Redesigning a helical minibinder against a bacterial S1 domain

We started from a helical minibinder of 92 residues, modelled against a bacterial S1 motif domain-containing protein.

Target sequence: MNEISDLQPGILLEGVVTNVAAFGAFVDIGVHQDGLAHIFALADKFVKDPHTVVKVGQVVKVKVLEVDERRKRIALMMRLADTPAPQT

Starting binder sequence: DNKLRKEALRLAAVSRRIIRELFGRMFREAKGNEELKKKVINLFKKSYKLLKELLKKIEKGEISKKTINYFIVKFTDIGYDIAELEEEIKKN

Predicted starting complex, target first:
């Protein structure tokens, strides 16, 4: 996994939080473009300030929700409980 | 169902908060630059339109997991737009 074109919705990755904003967290997932986990996608509870949930440098597990390869935008989900893995 | 409706309402609530808090600040920070002010206003309108679409779906009871994911993706796209505009404002 080394290019944005290798991504597809539904895959699980590890990444490193690169920036925390009021609307979510940017995550480096190794494809030369940060993905963005929207504040709603950070936790199953109401989050007032994303800095209380994640911090820069933190390793996080994310699922790819959607990839816009043309615009180089990647929507990520950190709330992984809703797919407890059909394999298990 | 009731769980999905609660999730959609929470997404709407957090999105409305972002619209209220961030765009007011960004507009003030764009002071003195009419082009940036127009960009802030346009992004605010885009964000508000998306929120209205979500609220309409909730009112009609047209909420599914697929619908919620659609709006998460669209609001994530708004987040990228916000980050790009904030960088332009910092350079101002």
């Amino acid at each position: 996994m080394n290019e944005i074109s290798d991504l597809q919705p539904g895959i699980l990755l590890e990444g490193v939080v690169t920036n925390v904003a009021a609307f979510g967290a940017f995550v480096d997932i190794g494809v030369h473009q940060d993905g963005l986990a929207h504040i709603f996608a950070l936790a199953d509870k109401f989050v007032k300030d994303p800095h209380t949930v994640v911090k820069v440098g933190q390793v996080v597990k994310v699922k790819v929700l959607e990839v816009d390869e043309r615009r180089k935008r990647i929507a990520l989900m950190m709330r992984l409980a809703d797919t407890p893995a059909p394999q298990t | 169902d009731n769980k999905l409706r609660k999730e959609a309402l929470r997404l709407a609530a957090v999105s409305r908060r972002i619209i209220r808090e961030l765009f007011g600040r960004m507009f003030r920070e764009a002071k003195g630059n009419e082009e940036l002010k127009k960009k802030v206003i346009n992004l605010f309108k885009k964000s508000y339109k998306l929120l209205k679409e979500l609220l309409k779906k909730i009112e009609k009871g047209e909420i599914s997991k697929k619908t919620i994911n659609y709006f998460i993706v669209k609001f994530t796209d708004i987040g990228y737009d916000i980050a790009e505009l904030e960088e332009e404002i910092k350079k101002n």

The binder rested on its first and third helices. From helix 1, R10, L11, V14, R17, I18 and L22 covered a stretch of the target that included A22, F23, I39, F40, K45 and K48. Helix 3 lay across the target's strands, with Y80 against target F26, L36 and R73, while the binder's D77, D81 and E84 formed salt bridges to a basic patch made by target R71 and R73.

Nothing here was measured in the laboratory: the structures and all effects on binding were predicted by computer. In each round, mutations were made in the current lead, the best design up to that point, and judged against it.

Round 1. With R10H and Y80R, computed binding went down. At binder position 10, histidine gave up arginine's hydrogen bond to the backbone of target K45. At 80, arginine gained a salt bridge to target D34 but lost tyrosine's hydrogen bonds to the L36 and I74 backbone. A charged chain may have been a poor substitute for a ring there, though the two mutations were not separated.

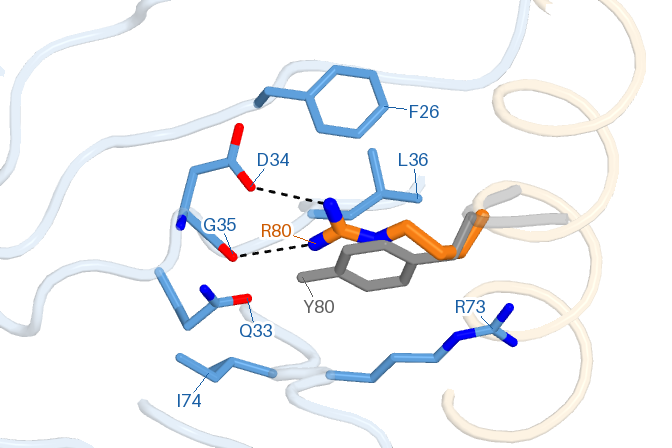
Y80R among target F26, D34, L36, R73 and I74, with the old side chain in gray, the new one in orange and target residues in blue. Dashes in these pictures mark polar contacts in a single prediction; some don't hold up in repeat predictions, and the text doesn't count them.

Round 2. R10F and R17P left computed binding about where it was. F10 still touched target F40 but lost the hydrogen bond to K45, and P17 let go of target K48. Meanwhile the binder's V14 picked up target F40 and F46, which may have compensated. We stayed with the starting design.

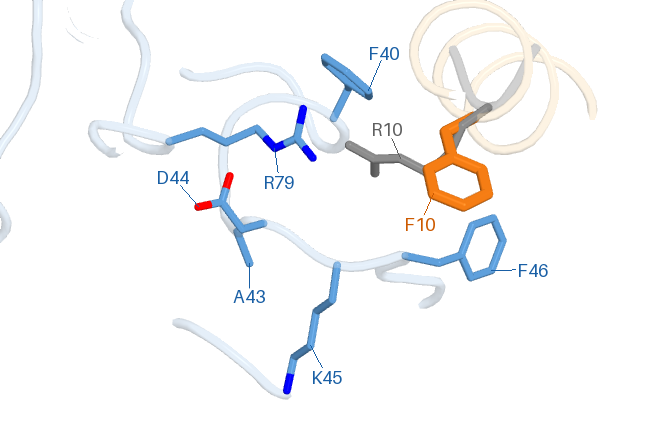
R10F beside target F40, K45 and F46.

Round 3. R17L, F75L and Y80F together were favored by the calculation. The new leucines kept the old partners, target K48 for position 17 and H38 for 75. Without the hydroxyl, F80 made none of tyrosine's backbone hydrogen bonds, yet it nestled among target F26, G35, L36, R73 and I74. The binder's R10 also gained a hydrogen bond to the backbone of target A43. We could not assign the credit, but evidently the hydroxyl was dispensable. All three mutations entered the current lead.

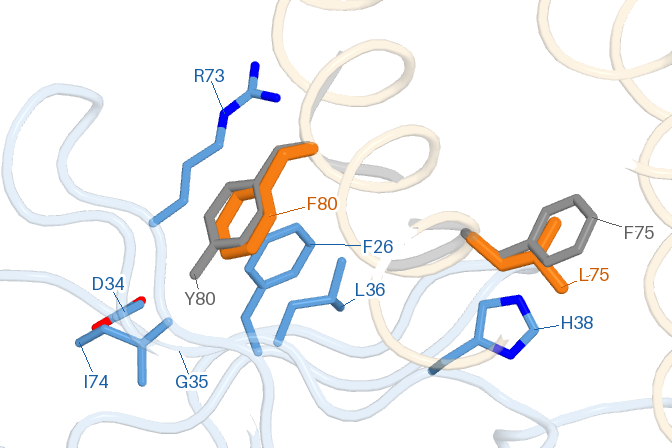
Y80F and F75L with target F26, G35, L36, H38, R73 and I74.

Round 4. Computed binding fell with D81E, E84G and E86D. Although E81 was still acidic, it lost the salt bridges to target R71 and R73. G84 and D86 made no lasting contact, and the binder's D77 lost its bridge to target R71. The acidic face had probably slipped out of register, and a glycine may also have loosened the helix.

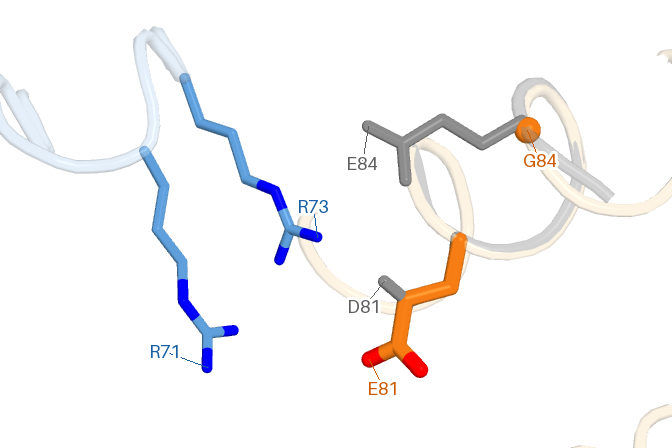
D81E and E84G opposite target R71 and R73.

Round 5. The calculation disfavored the pair A13S and T76I. Serine touched target F46 just as alanine had, while isoleucine kept target L36 and A75 and added H38. The contacts offered no clear explanation for the decline.

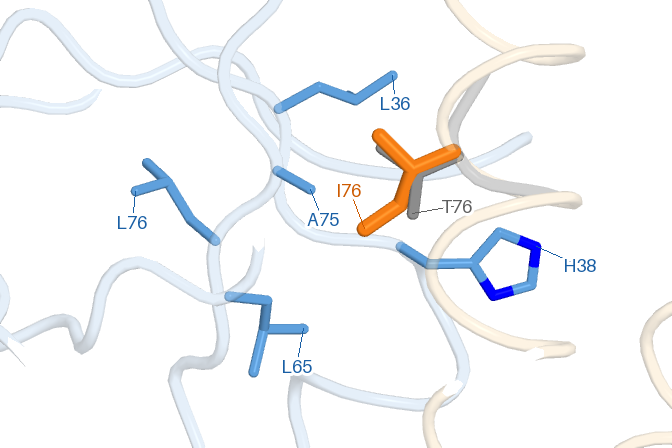
T76I near target L36, H38 and A75.

Round 6. E7Y, on its own, lowered computed binding. The glutamate had only grazed target F40, whereas tyrosine settled against it. But the binder's R10 lost both its hydrogen bond to the A43 backbone and its contact with D44. Our inference was that the bulky ring disturbed the arginine's hold on this target loop.

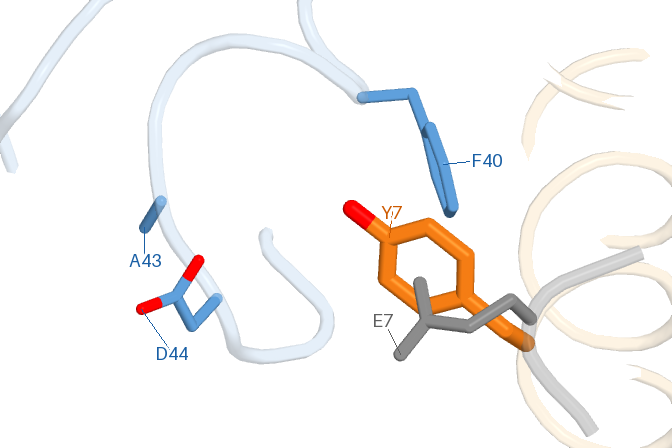
E7Y next to target F40, A43 and D44.

Round 7. D77V, F80A and E84D sent computed binding sharply down. The model could no longer place the binder reliably, so there were no new contacts to read. These mutations had removed the ring lying against target F26 and L36, removed an acid paired with target R71 and R73, and shortened another acid. Their shares of the damage could not be separated.

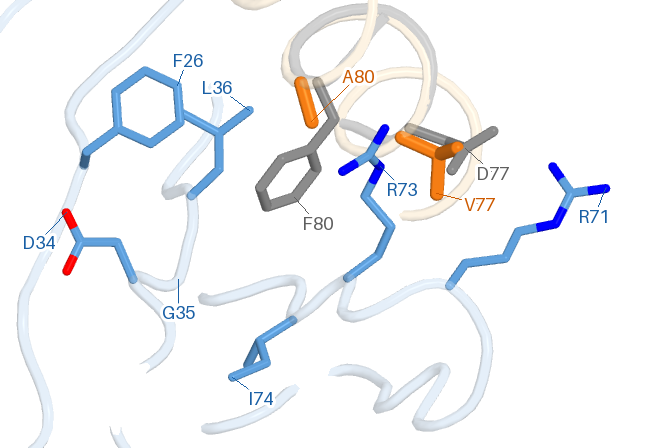
F80A and D77V with target F26, L36, R71, R73 and I74.

Round 8. The single mutation F80D was strongly disfavored by the calculation. Again no trustworthy binding arrangement emerged. Phenylalanine had occupied a largely nonpolar site around target F26, L36 and I74. Aspartate would leave much of that space empty and be costly to strip of water, even with target R73 nearby.

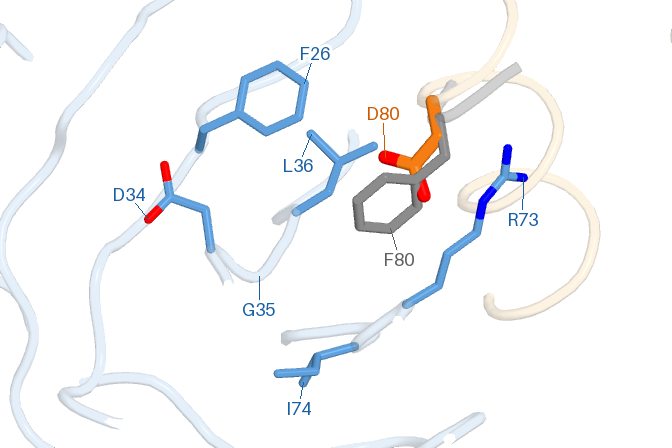
F80D among target F26, L36, R73 and I74.

Round 9. With F80L, computed binding went down. Leucine retained target F26, L36 and R73 but no longer reached G35 or I74. Hydrophobic character seemed enough to hold the binder in place, while the longer, flat phenyl ring apparently filled the site better.

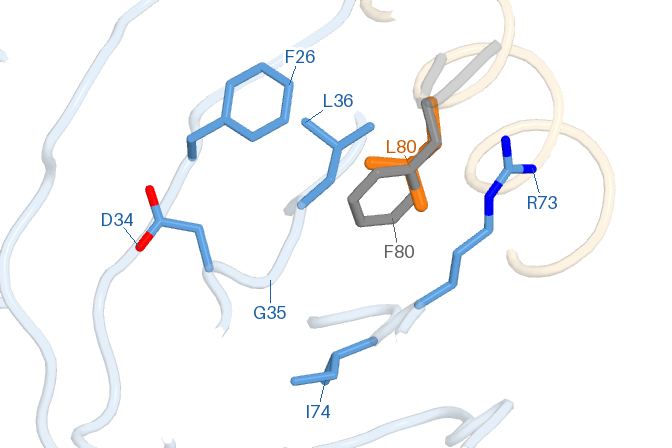
F80L with target F26, G35, L36, R73 and I74.

Round 10. Combining K3A, I18K and G79F brought a large drop in computed binding. Binder position 3 made no lasting contact either way. K18 abandoned target F23 for A22, I39 and a hydrogen bond to the K48 backbone. F79 pressed against target F23 and H38, and the binder's L75 lost H38. A charge in a nonpolar spot, a ring in place of glycine, or both could have been responsible.

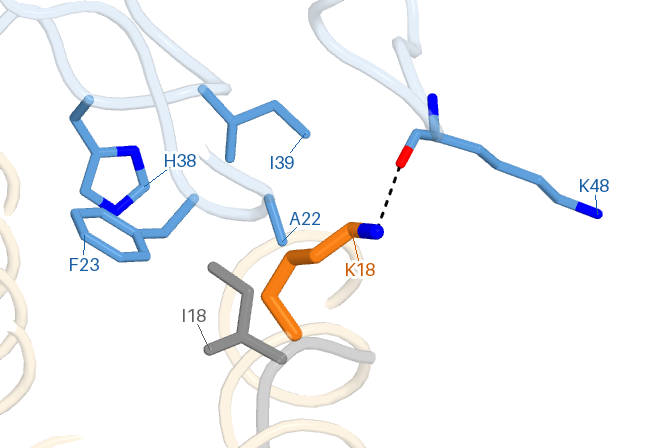
I18K near target A22, F23, I39 and K48.

Round 11. D77E made little difference to computed binding. The longer acid lost the salt bridges to target R71 and R73 but kept the backbone hydrogen bond to R73, and the binder's R10 gained one to the backbone of target F40. Those particular bridges thus looked dispensable, at least with an acid still present. The current lead kept D77.

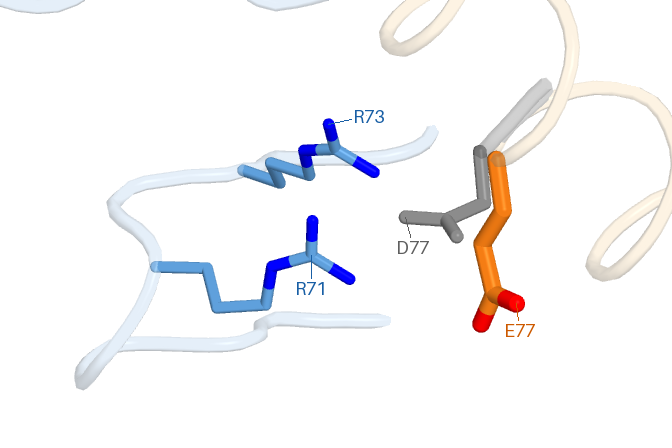
D77E facing target R71 and R73.

Round 12. The calculation came down heavily against V73Y with D81K. The binder's Y73 touched target E66, as valine had. K81, however, replaced salt bridges with a positive charge close to target R71 and R73, and the binder's D77 lost its backbone hydrogen bond. Repulsion was the likeliest cause, although the tyrosine was never tested alone.

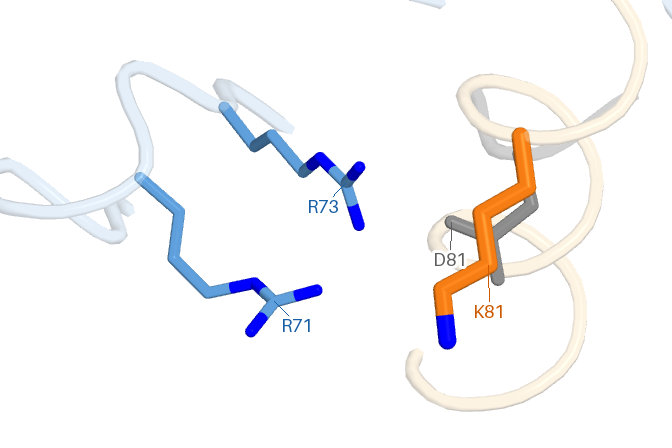
D81K opposite target R71 and R73.

Round 13. Computed binding dropped steeply with I18Y and L75H. Y18 left target F23 for H38, which H75 also touched, as leucine had before it. Two fairly polar rings now shared that histidine. Crowding or the lost nonpolar contact might have been to blame.

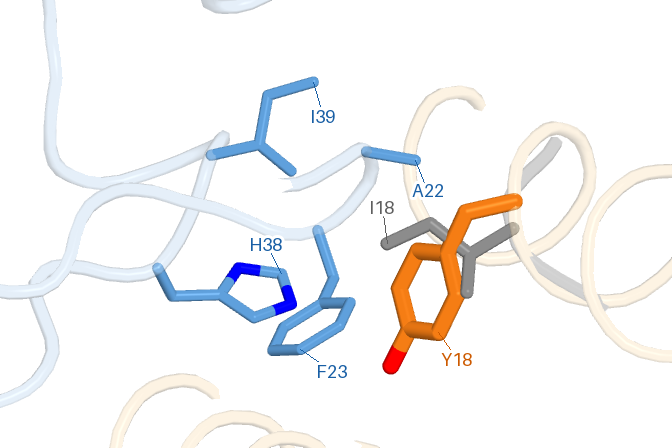
I18Y beside target F23 and H38.

Round 14. After E84Q, computed binding was essentially unchanged. The salt bridge to target R73 dwindled to a glancing contact, while the binder's R10 and V14 made new contacts with target F40. This acid appeared to contribute little, perhaps because the binder's D77 and D81 already served the same arginine. The mutation was not kept.

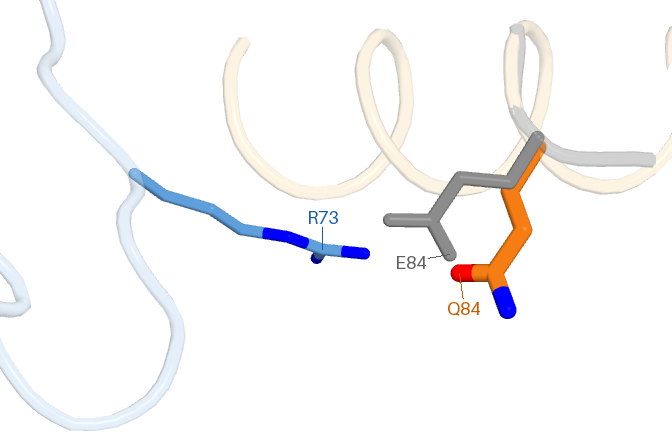
E84Q beside target R73.

Round 15. D77W, G79W and E84Q were strongly disfavored by the calculation. W77 spread over target E66, D68, R73, I74 and A75 but gave up the salt bridges, and W79 met target F23, L36 and H38. On helix 1, R10 lost target F46 and L17 lost K48. Because E84Q alone had been neutral, suspicion fell on the tryptophans, whose bulk may have shifted the binder despite their added contacts.

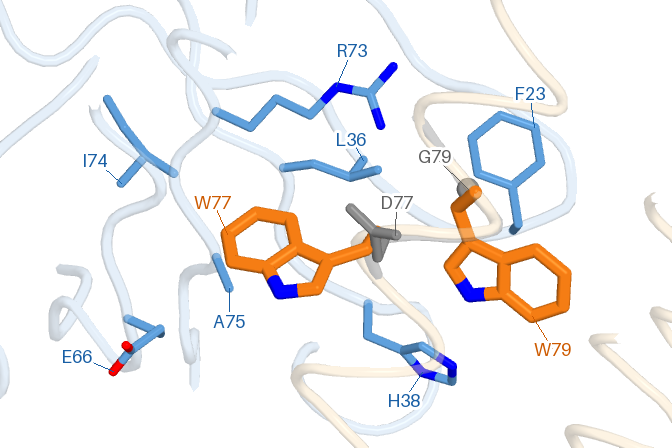
D77W and G79W with target F23, L36, H38, E66 and R73.

Round 16. With E7D and G79A, computed binding went up. Glycine had only brushed target F23, and alanine now rested against it; alanine also tends to stabilize a helix. D7 touched target F40 and came near the like charge of D44, but the binder's K3 and R10 both formed salt bridges to that aspartate. Either mutation could have supplied the gain, and both joined the current lead.

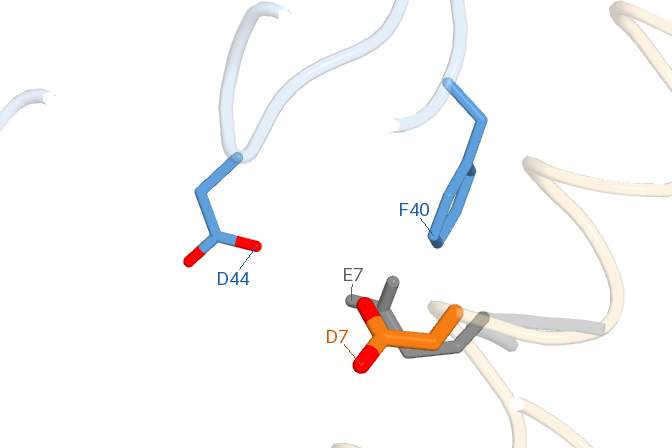
E7D near target F40 and D44.

Round 17. L17E, V73R and F80W produced a steep fall in computed binding. E17 only skimmed target F46 and K48, where leucine had leaned on K48. The binder's new R73 gained a salt bridge to target E66, but its K3 and R10 lost theirs to target D44. W80 gained target G35 and lost I74. The larger ring may have fitted poorly, though no mutation was isolated.

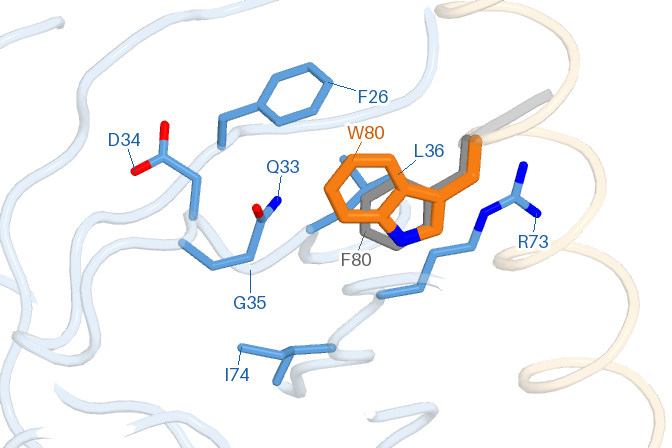
F80W among target F26, G35, L36, R73 and I74.

Round 18. The calculation favored V14Q. Glutamine preserved valine's contacts with target I39, F40 and F46, and reached on to hydrogen-bond with the backbone of V47. The binder's I18 also gained target H38 and I39, although L75 lost H38 and K3 lost its salt bridge. Glutamine seemed to suit the site by combining a nonpolar stem with a polar tip, and Q14 went into the current lead.

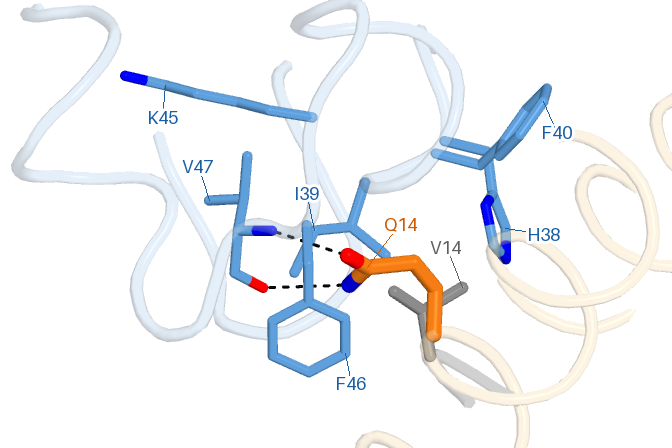
V14Q with target I39, F40, F46 and V47.

Round 19. Q14Y together with I82V lowered computed binding substantially. Y14 kept the hydrogen bond to the backbone of target V47 and added one to K45, while V82 still touched target F23. But the binder's L17 lost target K48, I18 lost I39, and L22 lost A22. The ring may have levered that part of helix 1 away, though the smaller valine could also have contributed.

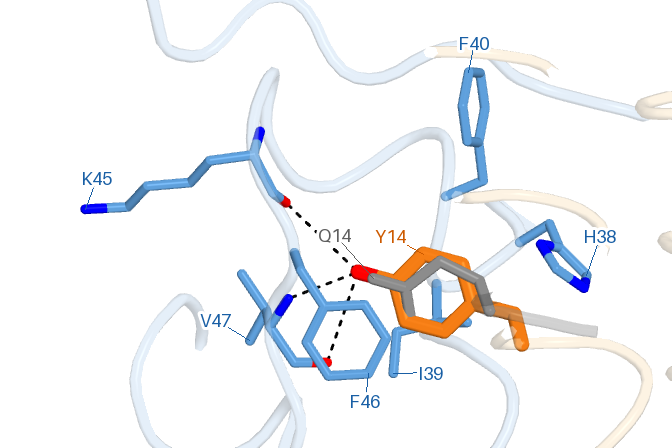
Q14Y with target H38, I39, F40, K45, F46 and V47.

The best design overall came from round 18 and carried E7D, V14Q, R17L, F75L, G79A and Y80F. Its computed binding was far above that of the start, and its interface was predicted with confidence.

Final binder sequence: DNKLRKDALRLAAQSRLIIRELFGRMFREAKGNEELKKKVINLFKKSYKLLKELLKKIEKGEISKKTINYFIVKLTDIAFDIAELEEEIKKN

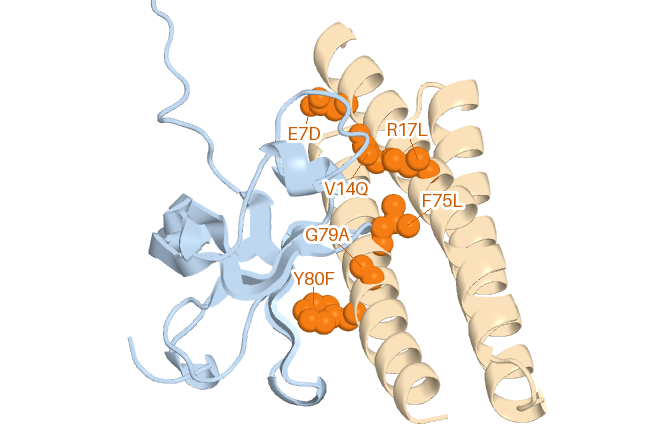
The whole final complex, with the target in pale blue, the binder in pale orange and side chains that differ from the start as orange spheres.

So what did this target want? On helix 3, the predictions favored phenylalanine at binder position 80, against target F26, L36, R73 and I74; leucine did less well and aspartate far worse. They favored acids opposite target R71 and R73, with aspartate at 81 and either aspartate or glutamate at 77, while the charge at 84 was optional. Next to target F23, the favored design had a small alanine at 79 and isoleucines at 18 and 82.

On helix 1, the predictions favored glutamine at 14, lying along target I39, F40 and F46 and bonding to the V47 backbone. The best design also had leucine at 17 against target F46 and K48, and arginine at 10 bonding to the target backbone, although round 2 suggested some tolerance at those two positions.

The predictions argued against a charge at binder position 80 and a tyrosine at 7. With less certainty, since the mutations came in groups, they also disfavored lysine at 81, lysine or tyrosine at 18, and large rings at 14, 77 or 79. Added bulk often made new contacts while existing ones were lost, and the calculation preferred modest side chains that fitted alongside their neighbors.